Fitting a nanobody to a Ty1/copia-type reverse transcriptase domain protein

An isoleucine juts from one of the target's helices, and the starting nanobody cupped it in a cluster of mostly aromatic side chains. Nearby lay a second helix and a lysine-rich strand. The target was a reverse transcriptase Ty1/copia-type domain-containing protein from the Pentapetalae, a group of flowering plants. Every structure and outcome here came from a prediction model, and none was measured in a lab.

Target sequence: MIDCRPVDSPMDPNQKLTTEEGELFSDPERYRRLVGKLIYLTITRPDLSFAVGVVSQFMQAPCVGHWNAIIRILRYVKKAPGQGLLYEEKGSLQVSGYCDADWAGSPIDRRSTTGYCVFLGGNIISWKSKKQNVVARSTAEAEYRAMASLTCELIWVKQFLQELNFCDIQSMKMYCDNQAALHIASNPVFHERTKHIEIDCHFVREKLLSKEICTEFVGSNDQLADMLTKSLRGPRIEFICSKLGTYNLYAPA

Starting nanobody: QVQLQESGGGLVQAGGSLRLSCAASGRTFDIEYMGWFRQAPGKEREFVAAIFFRVNTTKYVDSVKGRFTISRDNSKNTVYLEMNSLKPEDTAVYYCGALGETPLSGNEYETDEYWGQGTQVTVSS

The two are predicted to dock like this:
């Protein structure tokens, strides 16, 4: 049964989809075509990135439960069909970013999802959701991989802006909601827990020591990268979207 | 599907030089970084050097700084480790490692680690 009413989040935060979610869906080509259209929307809708990523995993042999998840994404999009990013001048040109990880969050293979988003002067300019193929051994490892990914993107943005003679970026800020990962990043000693992410550790730590990047703790309620790593409830999505500068161009007065 | 092939190991006298290379084959993914690790007999594998492809930034463990240089060939997905002023304590099997990204859909990616088979470096006194 299809519910045509809008919903306030793209994916049920209490449900984790597996490879077997009821009977096989009778029209797998329709599933694939619709996922393809949703992938296009993620270019301008970072709030859809995680949910579309999840349903994309089942394109080979989709089940009815997977189809119902697509229908929910469509109901969420229906809530604000003109919603997209509106870029505006928001003060000084500072580069900053948020990183997050959802350790072992995949019910299929227990792989972690990491995500980051980068801002220039308060406007989001880059975001990515990554599924780690190797199972992380801890929350701190998963968060640290997210920190390394964000560090790389921040450095790239800085180099790009400098190449264009756009502005002189002295220091960039990285927000993370895991104090253990932040502590590991600032310590010079490597231990067994960090051995397999040692390159990531070296990269992040050098940028912190040179002060090219500064870390700051952010409370979980203010973690903007959550939308890239997990399913969120409607009020949470709405809060994050307000901070990204998303705007409904067709909103009634 | 990505394969890493090391070469250039061998036997060298202390104070000598070697050049290791690691070629990555396999299309359809972006390399985030490649690096070298080494493992001496009875010891744990340790980081030696790495290069981040997108930002062209290099990292070294302190014990090799100033003696080893990592570089890459942009056209071939190949990295090199130039090892100079070699010491007996540099004797180890040197492994190439890589972290790669495969696009899944939109702005979603899958990351994987890849490892080579290793190449022996022996530095005699």

Residues are numbered sequentially along each chain, without an antibody numbering scheme. The isoleucine was the target's I199, surrounded by the nanobody's Y33, F37, F47, A50 and F52. The nanobody's CDR2 loop reached across both helices, while CDR3 ran alongside the target strand from W127 to Q132. Each mutant was made from the best design so far and compared with it.

1. V55->I + E108->V. In CDR2, V55 sat against the target's C152, I155, W156, Q159 and F203, with a backbone hydrogen bond to Q159. In CDR3, E108 touched the target's G53 and S129. The mutant outperformed the starting design in silico, and both substitutions were carried forward. I55 kept the valine's contacts, V108 lay against the target's S49 and S129, and the nanobody's T57 lost touch with F203. A slightly larger side chain may have filled the greasy patch between the helices better, but the gain could have come from either substitution.

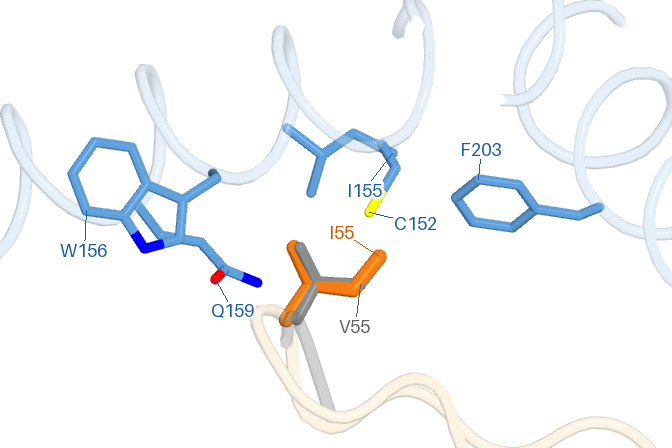
V55->I among the target's C152, I155, W156, Q159 and F203, with the old side chain in gray, the new one in orange and target residues in blue. Only one of the repeated predictions is pictured each time, with dashes for its possible hydrogen bonds; some don't hold up in repeat predictions, and the text doesn't count them.

2. D112->T. This CDR3 aspartate rested on N133, in the target loop just past the strand. In silico the mutant underperformed the best design so far by a wide margin. The model could not place it on the target with confidence, so there were no new contacts to read. Threonine removes a charge and adds a branch next to the backbone, either of which might have unsettled this stretch of CDR3.

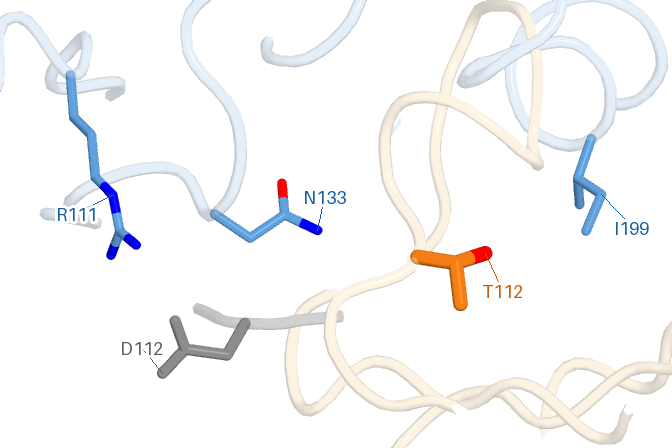
D112->T laid onto the earlier design's pose, with the target's R111, N133 and I199.

3. Y109->D. The tyrosine, also in CDR3, leaned on the target's K128, and its backbone hydrogen-bonded to the backbone of S129 and K131, like one strand of a sheet pairing with another. The result was a mutant that badly underperformed in silico. No reliable complex emerged. An aspartate might seem a natural partner for a lysine, but the ring probably mattered more, covering the lysine's hydrocarbon stem and favoring the extended backbone that strand pairing requires.

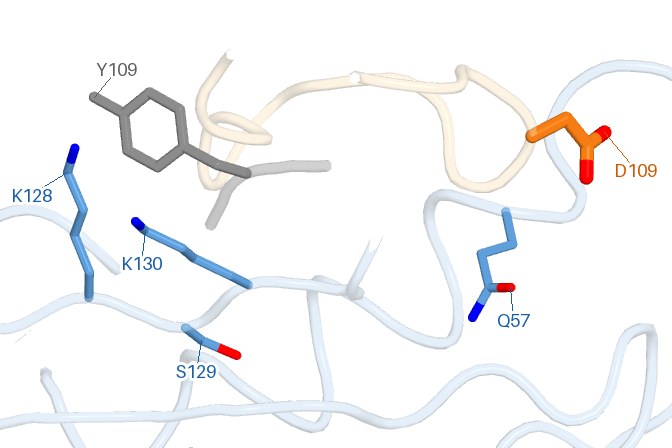
Y109->D laid onto the earlier design's pose, with the target's Q57, K128, S129 and K130.

4. Y33->G. In CDR1, Y33 formed part of the cup around the target's I199. With glycine there, the nanobody underperformed heavily in silico. Its position on the target became uncertain. Losing the whole side chain presumably opened one wall of the cup, and glycine may also have loosened the backbone.

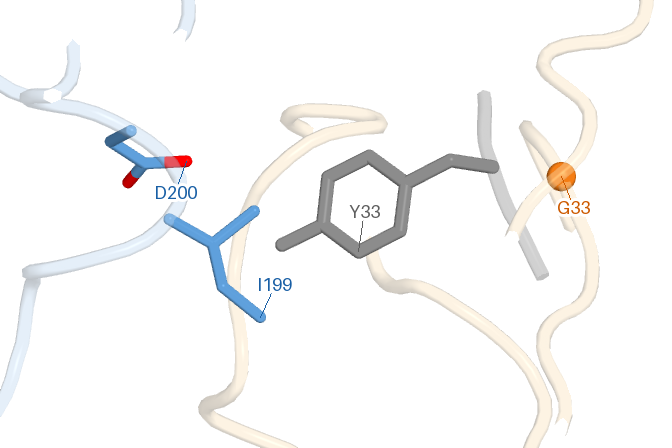
Y33->G beside the target's I199 and D200.

5. E113->D. Near the end of CDR3, E113 touched the target's V134 and formed a salt bridge with R145. This mutant roughly matched the best design so far in silico and was not kept. The shorter D113 still reached V134 but no longer bridged to R145. That salt bridge apparently added little to predicted binding, at least while the position stayed acidic.

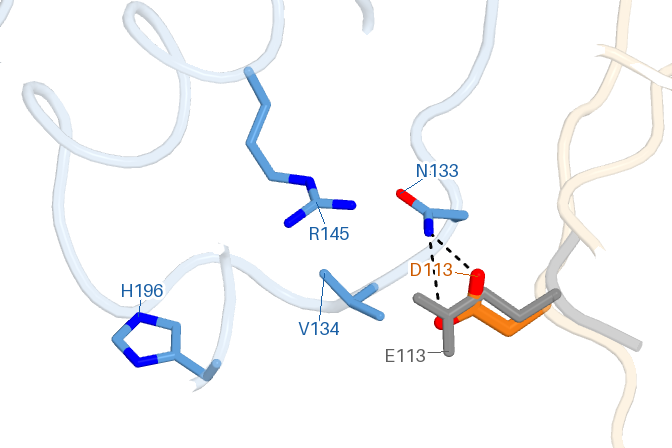
E113->D with the target's N133, V134, R145 and H196.

6. L99->Q + L104->Q. Of these two CDR3 leucines, L99 had no consistent contact with the target and L104 only grazed its I39. Together the substitutions underperformed in silico. The glutamines engaged the target no more than the leucines had, but farther along the loop T111 lost its backbone hydrogen bond to the target's N133, and E113 lost its salt bridge to R145. One or both leucines may have helped hold CDR3 in shape, a job that needs no direct contact with the target.

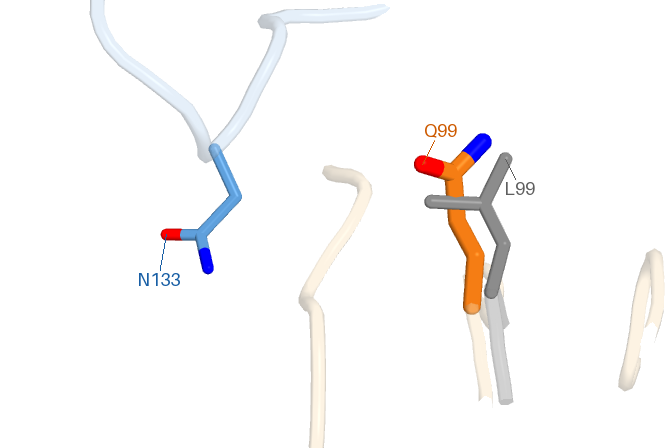
L99->Q, one of the mutant's two substitutions, with the target's N133.

7. I55->S. The CDR2 isoleucine occupied the patch formed by the target's C152, I155, W156, Q159 and F203. Serine underperformed it dramatically in silico. The prediction offered no dependable binding mode. A small polar side chain would leave this mostly hydrophobic surface poorly covered, which likely explains why serine could not stand in for valine or isoleucine.

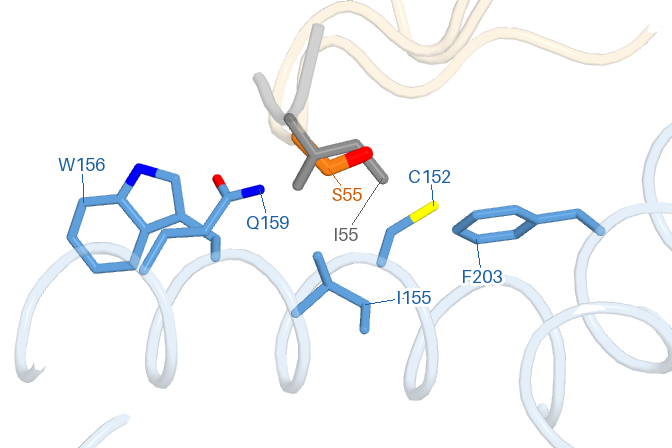
I55->S with the target's C152, I155, W156, Q159 and F203.

8. E113->R. The nanobody's E113 still lay on the target's V134 and paired with R145. Reversing its charge gave a mutant that underperformed in silico. R113 now sat close to the equally positive R145, and the nanobody's T111 lost its backbone hydrogen bond to the target's N133. Since aspartate had given up the salt bridge at no evident cost, the trouble here was more likely repulsion or the arginine's bulk.

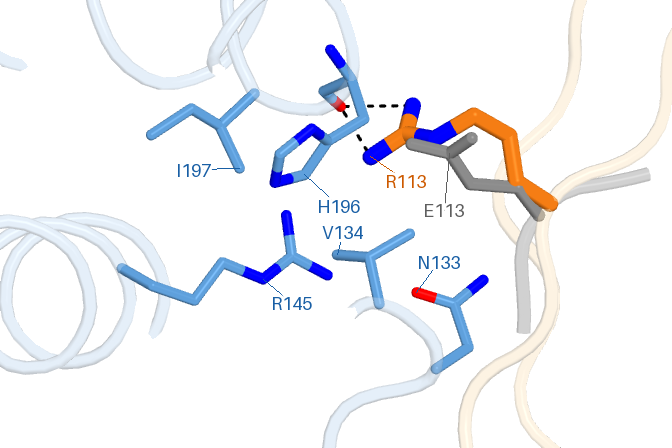
E113->R with the target's N133, V134, R145, H196 and I197.

9. E101->D. In CDR3, E101 formed salt bridges with the target's K128 and K130 and also lay against K130. The aspartate outperformed it in silico, and this mutant became the best design so far. D101 held on to K130 alone. The nanobody's T111 lost its contact with K130 and a hydrogen bond to the backbone of K131, and its E44 moved near the target's like-charged E192. These changes do not explain the gain, though a shorter acid has less flexibility to give up on pairing with a lysine.

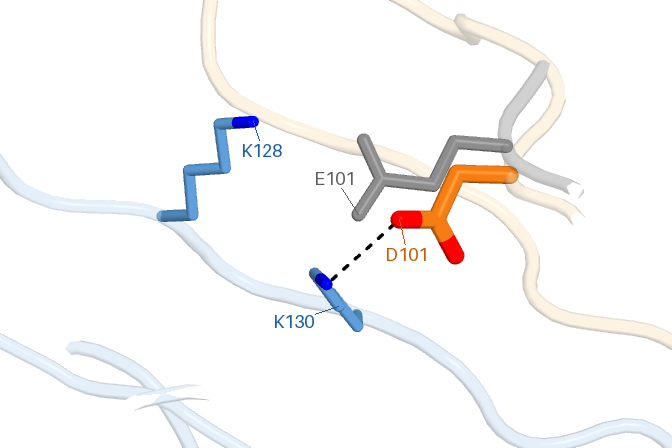
E101->D with the target's K128 and K130.

10. F52->P. This CDR2 phenylalanine spanned the target's I199 and F203. In silico, the proline mutant underperformed the best design so far. P52 touched only F203, and its neighbors rearranged. The nanobody's F47 also left I199, while Y33 traded a hydrogen bond with the target's D200 for one to the backbone of A148. Both Y33 and T57 picked up contact with F203, but this apparently did not make up for the thinner cover over I199.

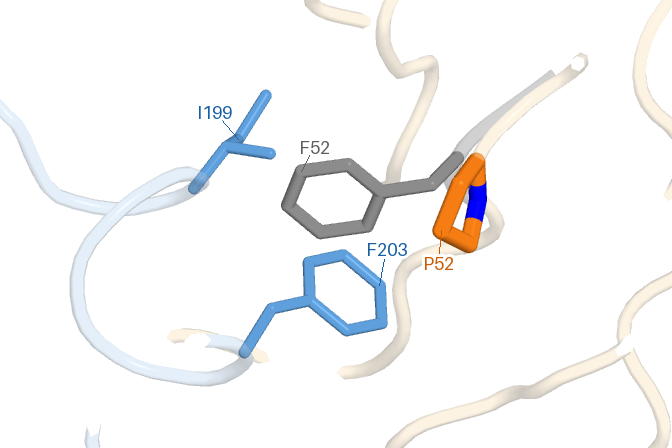
F52->P with the target's I199 and F203.

11. E32->K + E110->Y. In CDR1, E32 made a salt bridge with the target's K130. In CDR3, E110 rested on the target's N133 and hydrogen-bonded to it. The pair underperformed severely in silico. The model found no convincing way to dock the mutant. A lysine at 32 would face another positive charge, and a tyrosine at 110 would put a bulky ring in a polar spot, so either or both could have been responsible.

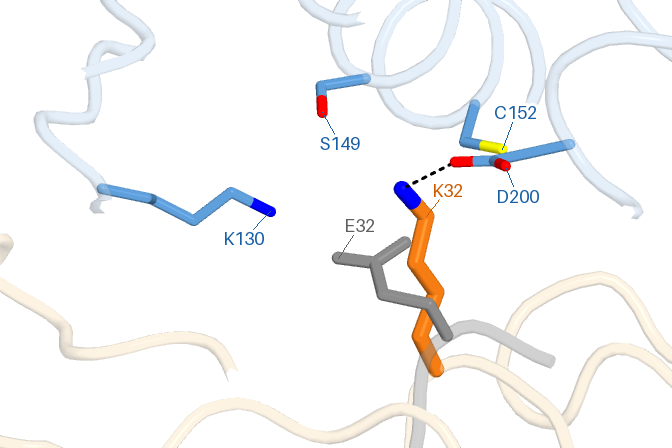
E32->K with the target's K130, S149, C152 and D200.

12. I55->V + Y109->K. The nanobody's I55 sat in the patch around the target's W156, while Y109 covered K128 and paired with the strand's backbone. This combination greatly underperformed in silico. It yielded no trustworthy pose. Valine had been accommodated at 55 in the starting design, so suspicion falls mainly on the lysine, although it was not tried alone. Like the earlier aspartate it removed the ring, and it also brought a positive charge to a strand already rich in them.

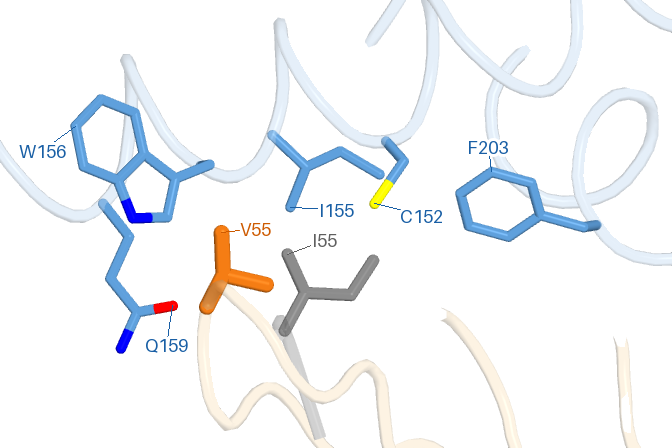
I55->V with the target's C152, I155, W156, Q159 and F203.

13. Y33->R + I55->V. The nanobody's Y33 lay against the target's I199 and hydrogen-bonded to D200, while I55 touched both helices. The mutant underperformed in silico. R33 kept contact with I199, formed a salt bridge with D200 and hydrogen-bonded to the backbone of H196. V55 stayed on the W156 helix but no longer reached F203. Arginine's long stem may have replaced some of the packing that glycine could not, yet the new polar contacts were not enough. The cost cannot be divided between the two substitutions.

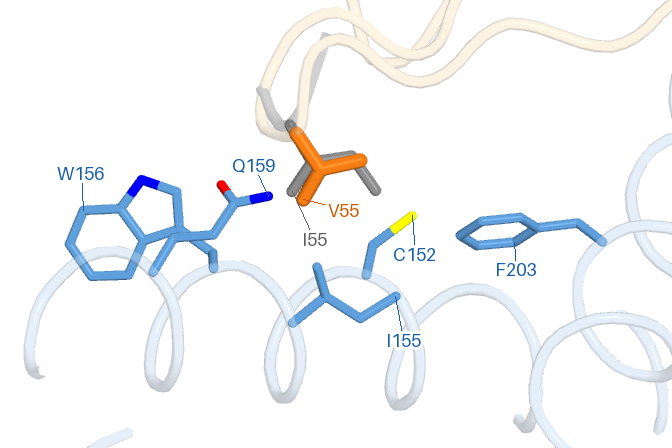
I55->V, from the mutant that also carried Y33->R, with the target's C152, I155, W156, Q159 and F203.

14. K59->H. In CDR2, K59 lay along the target's F203 and E206 and formed a salt bridge with E206. Histidine outperformed it in silico by a large margin and was kept. H59 stayed against F203 and made a hydrogen bond to E206. Elsewhere, the nanobody's R45 met the target's T194, A98 and Y114 gained backbone hydrogen bonds to H196, and E44 was no longer close to E192. A compact ring that can pack on phenylalanine and still bond to glutamate may have let the nanobody sit more snugly along this helix.

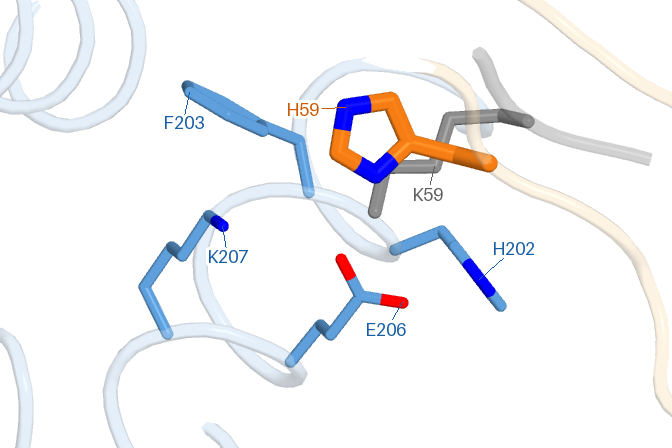
K59->H with the target's H202, F203, E206 and K207.

Mutant 14 was the best design overall. It carried V55->I + E101->D + E108->V + K59->H, far outperformed the starting nanobody in silico, and had a confidently predicted interface.

Final nanobody: QVQLQESGGGLVQAGGSLRLSCAASGRTFDIEYMGWFRQAPGKEREFVAAIFFRINTTHYVDSVKGRFTISRDNSKNTVYLEMNSLKPEDTAVYYCGALGDTPLSGNVYETDEYWGQGTQVTVSS

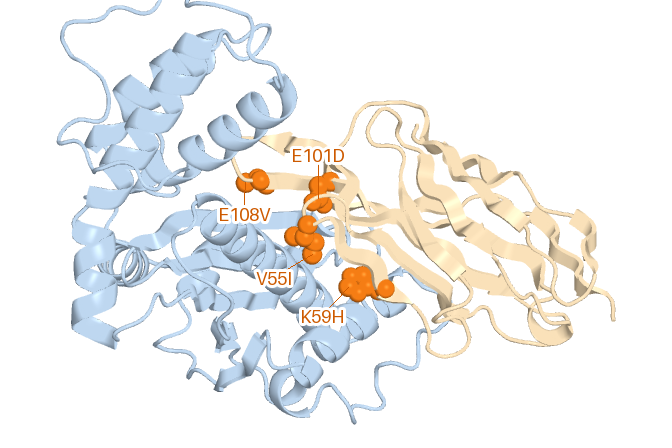
The whole final complex, with the target in pale blue, the nanobody in pale orange and the side chains that differ from the start as orange spheres.

Against this target, the predictions favor a binder that covers the hydrophobic faces of both helices and pairs with the neighboring strand. On the helices, that means aromatic rings at binder positions 33 and 52 around the target's I199, a branched hydrophobic residue such as isoleucine at 55 between W156 and F203, and histidine at 59 beside F203 and E206. Along the strand and the loop after it, they favor tyrosine at binder position 109 over the target's K128, aspartate at 101 facing K130 and aspartate at 112 next to N133. Either acid suited position 113. The glutamates at 32 and 110 and the leucines at 99 and 104 are worth keeping, though each was changed only as part of a pair.

The predictions argue against glycine at binder position 33, proline at 52, serine at 55, a charged residue in place of the ring at 109 and threonine at 112. They also disfavor a positive charge facing the target's R145, and possibly K128 or K130. Salt bridges alone were a poor guide to predicted binding, since both single substitutions that improved the design gave one up.